The target was a putative Fis-like DNA-binding protein from Pseudomonadota.

Target sequence: MNLLTLRNESNQGSGQDAALDGEGTSGSPLRSAVSRAVARYLKDMDDHANGDLFALLMAEVEAPMLAEVMRHCEGKQVRAAEVLGINRATLRKKLRQYGLA

Starting antibody Fv (heavy chain H: and light chain L:, each numbered sequentially; target residues carry no prefix): VH: EVQLVESGGALVQPGRSLRLSCAASGFPLSPLVMHWVRQAPGKGLEWVSGINVVDEPIGYADSVKGRFTISRDNAKNSLYLQVNSLRAEDTALYYCVKLPAAADDPSSKLLNSSYWGQGTLVTVSS VL: DIVMTQFPLSLPVTPGEPASISCRSSQSLLDIDGDNFLDWYLQKPGQSPQLLIYLASNRASGVPDRFSGSGSGTDFTLKISRVEAEDVGVYYCMQAMRPYTFGQGTRLEIK

The predicted pose of the binder on its target:
């Protein structure tokens, strides 16, 4: 299962129609969660951004994604890099950044 | 404004336990590796422990292994250190620390910076 | 454990003169991707430590350019091109390769 299929499977059985409201209709629970997180971050931020938003947002997404892929691959980095479609050096640096290797 | 505030340090007898806390504000702890570093009076810095982004300890200094436990509560944006079976040599100022990460992007100020609290003092006297 | 050794342990300096602090590790800090996992910190009197240099040679944000780091593998150097009064304190190197180890510290003083 990959991120592209999350949209269809995660909507099953919810019964609520909130996904069709206005221009922000992602139809995807992942897209909606990101939008809400960013909106909350911008609302809670003082009006003086430090340029940290991109790094914070990407880390919030990348950390759990890498953790789950590494768990699935039983810690095998070559395998995880194949699953993620990124080169091994990139994966290695990210894993170190998050304390996962 | 980034801030780390430690608390829970006290004067205690050997063999006792304390729970050190660190409250973070101005940034979320959840996507970050966090650490405890201590400094005995008049001495140098000693790394104590760290915790990764999935709340697993990355390790403990040999001097504290088996006695100290690092944890965090992302809902409270707080880091903890349970310090058990305290000894005189554990007397130190305990810092809550974010150390620089080896990020791909050298321009990322958050990831390539370090943040330290003011420390909380643990004194273990016989 | 990776042992970190600093030289000198005490460094009296006349203001305006250069200073150099050495740090040696018991094992190489150079990883497969060419990064050296060595950071430098300054602890000014009565303050918490602050980052000066990360990955051996990158200056942290807000650190004056009179500070520079160099070296690779097991031998690293922090240089201050012209020491100022505000540079007084204890300088620490730290290895970040595997659970972290600080050097003993180098106390820089104005003589």
């Amino acid at each position: 299962m990959n991120l592209l299929t999350l949209r269809n499977e995660s909507n099953q059985g919810s019964g609520q129609d909130a996904a069709l409201d206005g221009e922000g209709t992602s139809g995807s629970p992942l897209r909606s969660a990101v939008s809400r997180a960013v909106a909350r971050y911008l609302k809670d931020m003082d009006d003086h951004a430090n340029g940290d938003l991109f790094a914070l947002l990407m880390a919030e997404v990348e950390a759990p994604m890498l953790a789950e892929v590494m768990r699935h691959c039983e810690g095998k980095q070559v395998r995880a890099a194949e699953v993620l479609g990124i080169n091994r050096a990139t994966l290695r640096k990210k894993l170190r950044q998050y304390g996962l290797a | 404004e980034v801030q780390l505030v430690e608390s829970g340090g006290a004067l205690v007898q050997p063999g006792r336990s304390l729970r050190l806390s660190c409250a973070a504000s101005g940034f979320p702890l959840s996507p970050l590796v966090m650490h405890w570093v201590r400094q005995a009076p008049g001495k140098g810095l000693e790394w104590v422990s760290g915790i990764n982004v999935v709340d697993e300890p990355i390790g403990y200094a040999d001097s504290v292994k088996g006695r100290f436990t690092i944890s965090r509560d992302n809902a409270k944006n707080s880091l903890y250190l349970q310090v058990n079976s305290l000894r005189a040599e554990d007397t130190a100022l305990y810092y809550c620390v974010k150390l620089p990460a080896a990020a791909d992007d050298p321009s990322s100020k958050l990831l390539n910076s370090s943040y330290w609290g003011q420390g909380t003092l643990v004194t273990v006297s016989s | 454990d990776i042992v970190m050794t600093q030289f000198p342990l005490s460094l009296p300096v006349t203001p305006g003169e250069p200073a150099s602090i050495s740090c040696r590790s018991s094992q190489s800090l150079l990883d497969i991707d060419g990064d050296n996992f060595l950071d430098w910190y300054l602890q000014k009197p009565g303050q918490s430590p602050q980052l000066l240099i990360y990955l051996a040679s990158n200056r942290a944000s807000g650190v004056p350019d009179r500070f520079s780091g160099s070296g690779s593998g097991t031998d690293f150097t922090l240089k201050i091109s012209r020491v100022e009064a505000e540079d007084v304190g204890v300088y620490y190197c730290m290895q970040a390769m595997r659970p972290y180890t600080f050097g003993q510290g180098t106390r820089l003083e104005i003589k």

All structures and binding effects described here were computed, and none was measured.

The first variant combined H:N52G, H:D104L and H:L111R, and its predicted affinity decreased sharply from that of the starting design. In the starting complex, H:N52 in CDR-H2 lay against G99, in the loop after the target's last helix, and formed a hydrogen bond to its backbone. In CDR-H3, H:D104 only grazed T90 and K93, and H:L111 only grazed A55 and Q97. The variant could not be placed reliably on the target, so its contacts were unknown. Glycine has no side chain to make that hydrogen bond, and arginine added positive charge near an already basic helix, but neither could be singled out as the cause. The starting design remained the current lead.

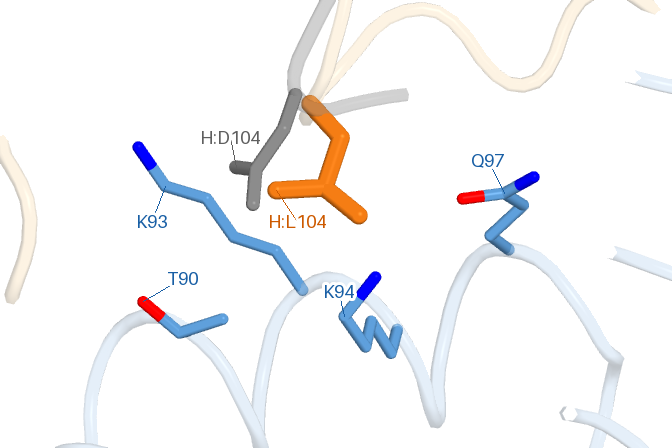
H:D104L near target residues T90, K93, K94 and Q97, with the old side chain in gray, the new one in orange and the target in blue. Only one of the repeated predictions is pictured each time, with dashes for its possible hydrogen bonds; the text counts only contacts that most of the models share.

With H:V53L, H:D104P and L:F37L together, predicted affinity was essentially unchanged. H:V53 in CDR-H2 had rested against A63, Y98 and L100, with a backbone-to-backbone hydrogen bond to Y98. Leucine kept that bond and the contacts with A63 and Y98, but exchanged L100 for A59. H:P104 brushed Q97 instead of T90 and K93, and the smaller leucine at L:37 in CDR-L1 retained little of the phenylalanine's contact with R96. Elsewhere, H:P31 shifted from A59 to L56, and H:A103 met K93 and R96. These gains and losses may have balanced, and the substitutions were not kept.

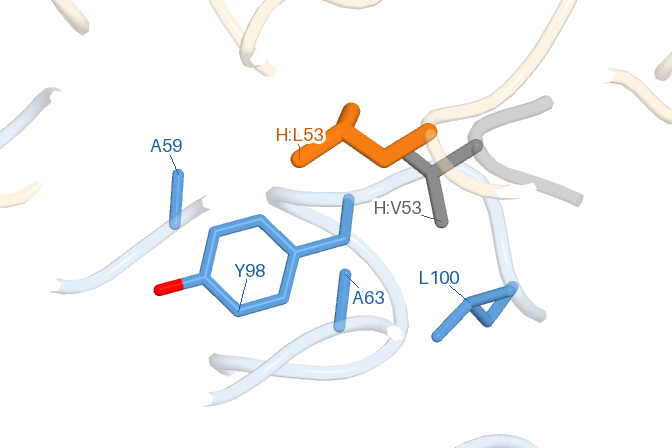
H:V53L with target residues A59, A63, Y98 and L100.

The variant carrying H:D104E, H:L111F and L:A96T was expected to be a stronger binder than the current lead. All three positions had made only marginal contact before. H:E104, one methylene longer than aspartate, settled against T90 and K93, and its backbone formed a hydrogen bond to Q97. H:F111 lay against A59, Q97 and Y98, where a broad aromatic ring could plausibly cover more surface between the two target helices than leucine had. In CDR-L3, L:T96 formed a hydrogen bond through its backbone to the target's R96. The gain could not be divided among the substitutions, and all three were carried forward in the new current lead.

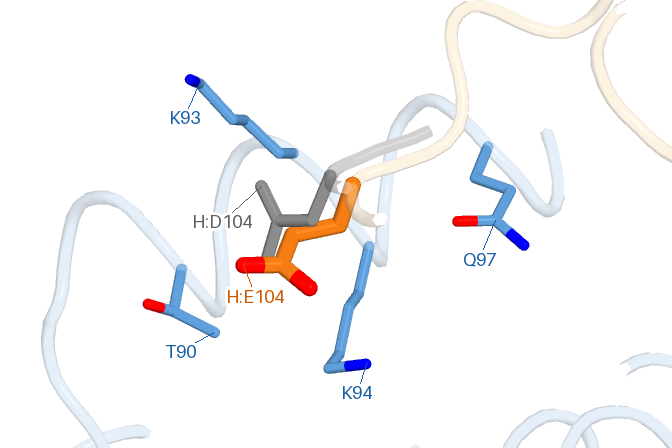
H:D104E with target residues T90, K93, K94 and Q97.

H:A103P left predicted affinity about where it was. Alanine and proline alike only skimmed Q97 from this CDR-H3 position, although the neighboring H:E104 picked up a contact with K94. The loop appeared to accept the more constrained backbone of proline without benefiting from it, and the alanine was retained.

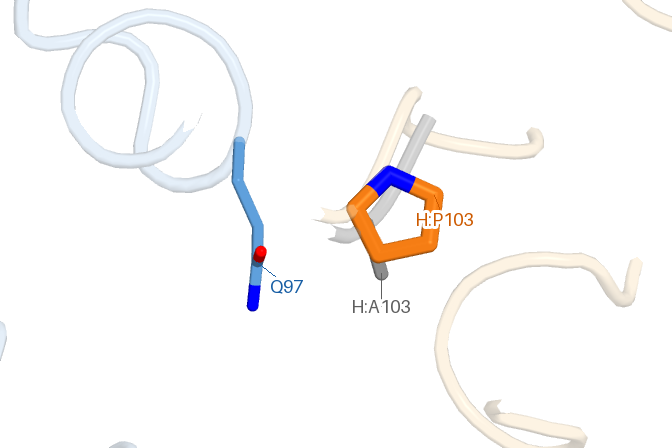
H:A103P beside target residue Q97.

The H:K109R variant was expected to bind about as well as the current lead. The lysine, in CDR-H3, had made glancing contact with the target's D52, whereas arginine formed a hydrogen bond to the backbone of N50. The substitution preserved the charge, and a bond at the rim of the interface, probably competing with water, may have been worth little. It was not adopted.

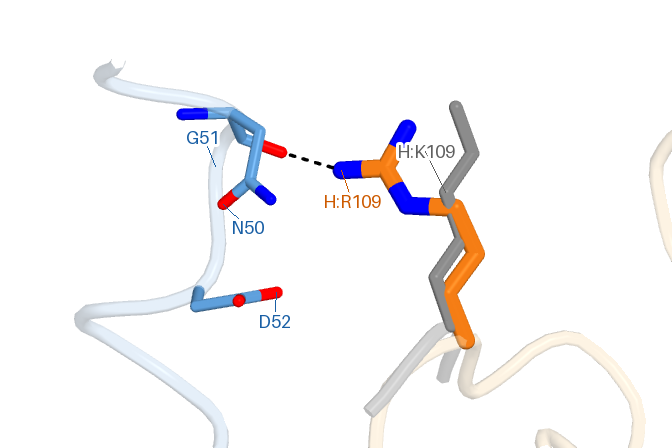
H:K109R with target residues N50, G51 and D52.

Predicted affinity also held steady with H:P28K. The proline in CDR-H1 had sat against L56, and lysine kept only a trace of this nonpolar contact. No salt bridge appeared with the nearby E60. The result suggested that the proline's contact with L56 contributed little by itself, and the current lead stayed the same.

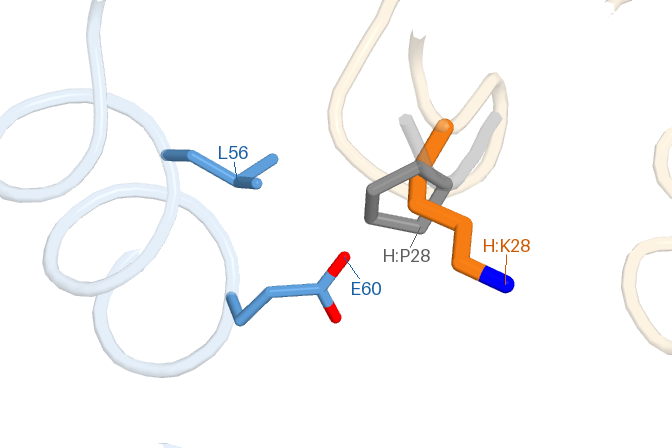
H:P28K with target residues L56 and E60.

L:F37R produced no appreciable change in predicted affinity. Phenylalanine had lain against R96, and its replacement put a positive charge close to that arginine, which is normally unfavorable. The backbone hydrogen bond from L:T96 to R96 was also lost, but L:D31 gained a salt bridge with R96. The new ion pair may have offset these costs. The substitution was not carried forward.

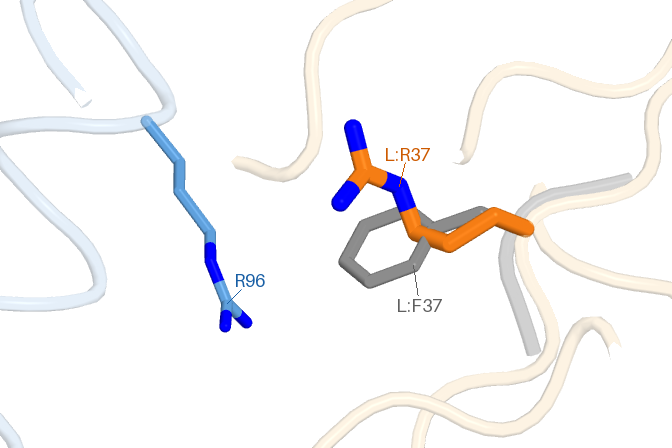
L:F37R beside target residue R96.

A variant with H:P28D, H:P31D and H:L110F was expected to be a much weaker binder. In the current lead, H:P28 and the CDR-H3 residue H:L110 both contacted L56, while H:P31 in CDR-H1 lay against A59 and E60. No dependable bound arrangement was obtained for the variant. The aspartates would have brought negative charge to a largely nonpolar helix face that also carried the acidic E60, making repulsion and the cost of shedding water plausible explanations. Crowding by the phenylalanine could not be excluded, and the variant was discarded.

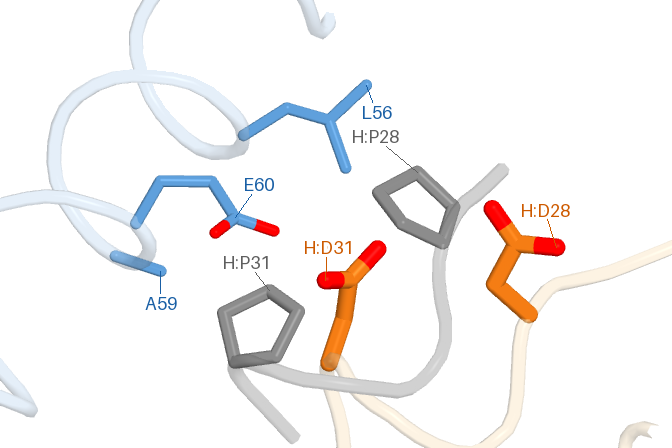
H:P31D and H:P28D with target residues L56, A59 and E60.

H:V53D alone caused a large decrease in predicted affinity. Aspartate lost the valine's contacts with Y98 and L100 and the backbone hydrogen bond to Y98, and it scarcely reached A63. H:P31 also lost contact with E60, and a new contact between H:V54 and A67 did not compensate. Since leucine had been tolerated here in an earlier combination, the likely problem was the charge: a carboxylate is costly to bury among nonpolar side chains, and its withdrawal could have taken the backbone bond with it. The current lead kept its valine.

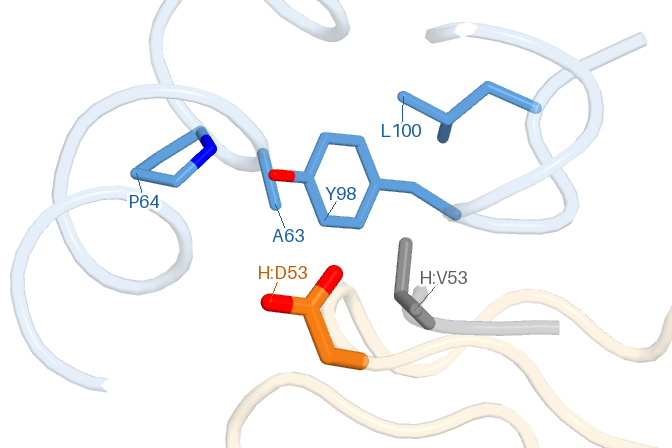
H:V53D with target residues A63, P64, Y98 and L100.

Combining H:S108G, L:D33E and L:F37Y lowered predicted affinity steeply. Beforehand, H:S108 in CDR-H3 had just brushed A55, L:D33 in CDR-L1 had formed a salt bridge with R92, and L:F37 had lain against R96. The modelled complex was too uncertain for new contacts to be read. Glycine may have loosened CDR-H3, the longer glutamate may have misaligned the salt bridge, or the tyrosine hydroxyl may have fitted poorly. The substitutions looked conservative, the cause remained unresolved, and none was kept.

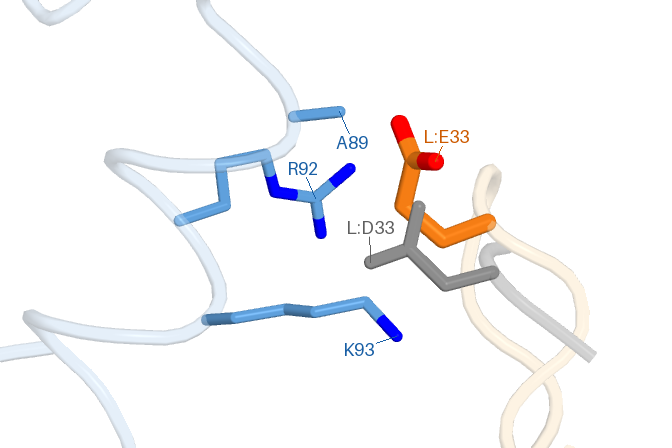
L:D33E with target residues A89, R92 and K93.

H:E104Y was neutral for predicted affinity. Tyrosine kept the glutamate's contact with T90 and reached K94 instead of K93, while the backbone hydrogen bond to Q97 disappeared. An aromatic ring can lie along the aliphatic part of a lysine, which may have made up for the loss. Negative charge therefore did not seem essential at this position, though the glutamate stayed in the current lead.

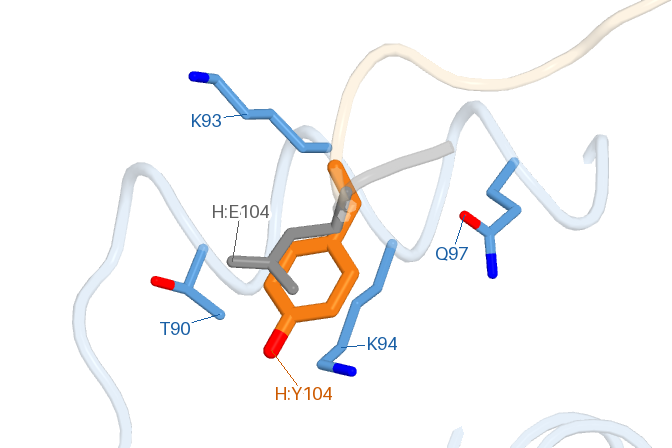
H:E104Y with target residues T90, K93, K94 and Q97.

Predicted affinity decreased when H:F27I, H:P31K and H:A103Y were introduced together. H:K31 kept the proline's contacts with A59 and E60, added L56 and formed a salt bridge with E60. However, H:S30 lost its hydrogen bond to E60, and H:F111 lost contact with A59. Neither residue at H:27 in CDR-H1 engaged the target consistently, and H:Y103 touched Q97 as lightly as alanine had. Replacing both the phenylalanine and the proline may have altered the shape of CDR-H1, although no single substitution could be blamed. The added salt bridge did not rescue the variant, which was set aside.

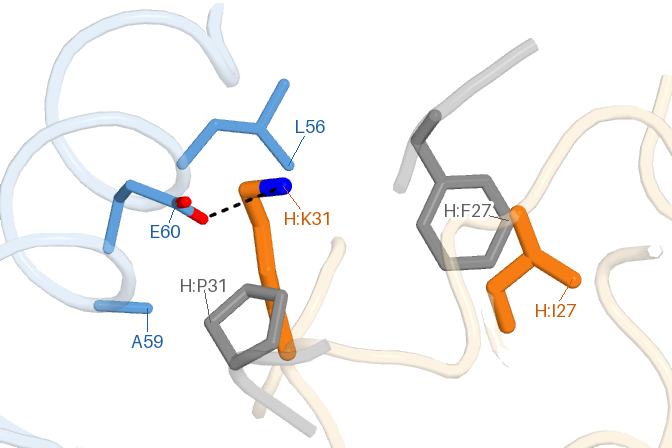
H:P31K and H:F27I with target residues L56, A59 and E60.

The L:F37M variant was predicted to bind on a par with the current lead. The flexible, nonpolar methionine preserved the contact with R96. As with arginine at this position, L:D31 gained a salt bridge with R96 while L:T96 lost its backbone hydrogen bond. R96 thus seemed able to switch light-chain partners at little cost, with no need for an aromatic ring at L:37. The phenylalanine was retained.

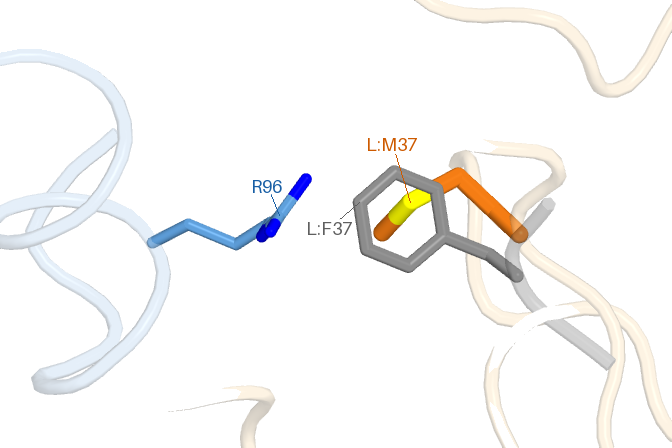
L:F37M beside target residue R96.

H:V53A increased predicted affinity. Alanine gave up the valine's contacts with A63 and L100 but kept both the side-chain contact and the backbone hydrogen bond with Y98. The adjacent H:V54 now rested against A63 and A67. The smaller side chain probably let CDR-H2 settle more closely on that helix while remaining anchored to Y98. This reading fitted the other residues tried here: leucine had kept the anchor without recruiting H:V54, and aspartate had brought H:V54 to A67 but lost the anchor. The variant became the current lead.

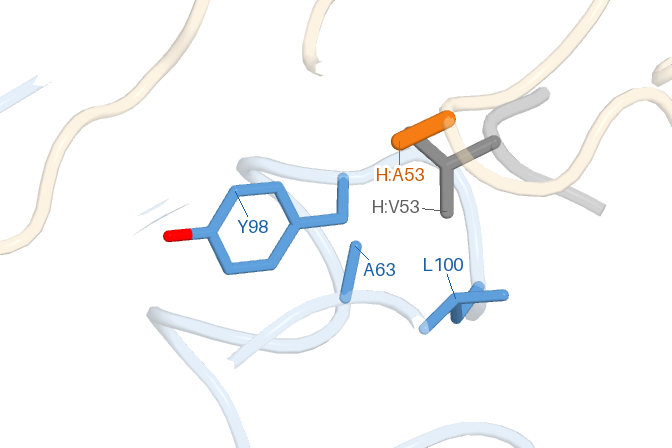
H:V53A with target residues A63, Y98 and L100.

When H:A103P was made in this new background, predicted affinity was little altered. Proline now made fuller contact with Q97, which alanine had only skimmed. The extra contact was apparently too minor to matter, and the substitution was again left out.

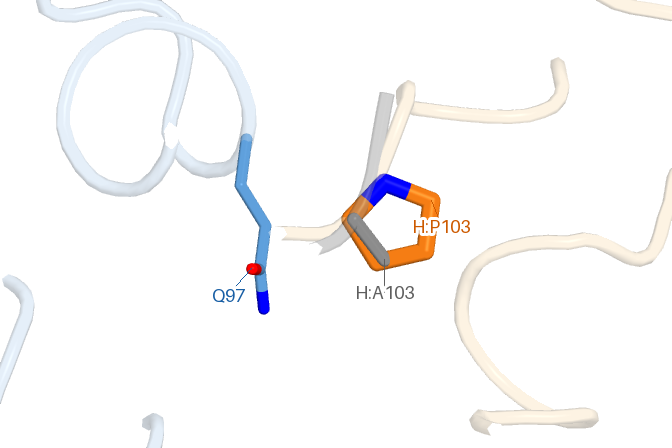
H:A103P next to target residue Q97.

The combination of H:G26Y, H:V33D and H:N52K was expected to be a far weaker binder than the current lead. H:V33 in CDR-H1 had lain against Y98, whereas aspartate only grazed Y98 and G99. H:K52 still touched G99 but lacked the asparagine's hydrogen bond to its backbone. H:A53 lost both its contact and its backbone bond with Y98, and H:V54 lost A63. The gains were small: H:Y26 brushed M45 and N50, where glycine had made no consistent contact, and H:F111 reached A55. The new charges probably disrupted the fit around Y98 and G99, although their effects were not separated from each other or from that of the tyrosine. The variant was not adopted.

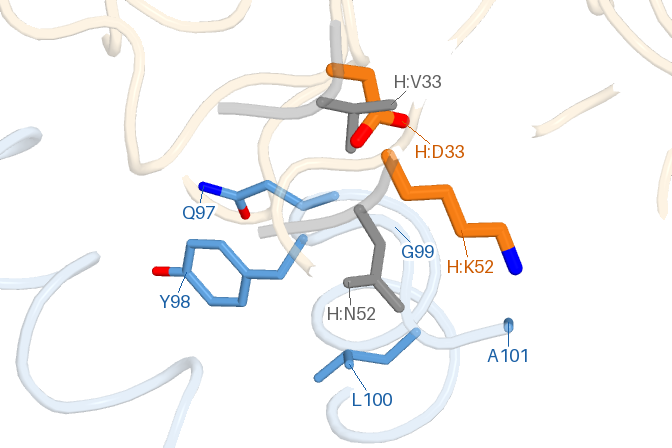
H:N52K and H:V33D with target residues Q97, Y98, G99, L100 and A101.

The best design overall carried H:V53A, H:D104E, H:L111F and L:A96T. It was expected to be a stronger binder than the starting design, and its interface was modelled with moderate confidence.

Final sequence: VH: EVQLVESGGALVQPGRSLRLSCAASGFPLSPLVMHWVRQAPGKGLEWVSGINAVDEPIGYADSVKGRFTISRDNAKNSLYLQVNSLRAEDTALYYCVKLPAAAEDPSSKLFNSSYWGQGTLVTVSS VL: DIVMTQFPLSLPVTPGEPASISCRSSQSLLDIDGDNFLDWYLQKPGQSPQLLIYLASNRASGVPDRFSGSGSGTDFTLKISRVEAEDVGVYYCMQTMRPYTFGQGTRLEIK

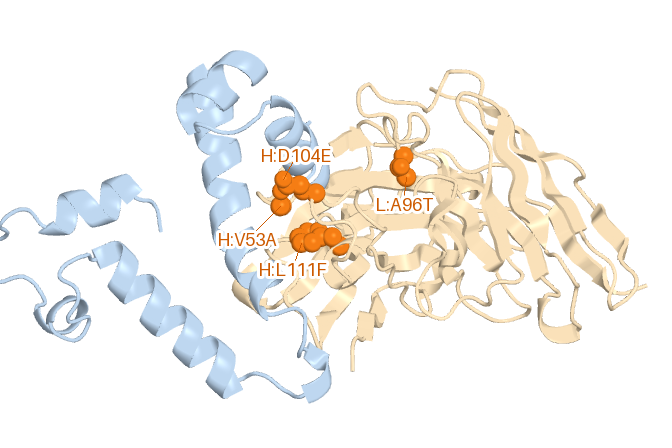
The whole final complex, with the target in pale blue, the binder in pale orange and the side chains that differ from the start as orange spheres.

Taken together, the predictions favored a close, uncharged fit around Y98 and G99. This meant a small nonpolar residue at H:53 with its backbone bonded to Y98, valines at H:33 and H:54 against Y98 and the A63/A67 surface, and asparagine at H:52 bonded to the G99 backbone. The helix face from A55 to E60 was covered by the nonpolar H:P28, H:P31 and H:L110, with H:S30 supplying a hydrogen bond to E60. The aromatic H:F111, introduced in a favorable combination, spanned A59, Q97 and Y98. Acidic side chains suited the basic helix, where L:D33 paired with R92 and, in the final model, H:E104 paired with K94, although tyrosine served about equally well at H:104. Positions H:28, H:103, H:109 and L:37 tolerated the single substitutions tried without a predicted gain.

The predictions argued most directly against aspartate at H:53. Less conclusively, because the evidence came from combinations, they also disfavored charge at H:31, H:33 or H:52 and the loss of asparagine at H:52. They gave no reason to add a peripheral hydrogen bond or salt bridge for its own sake, particularly at the expense of the existing fit around Y98 and E60.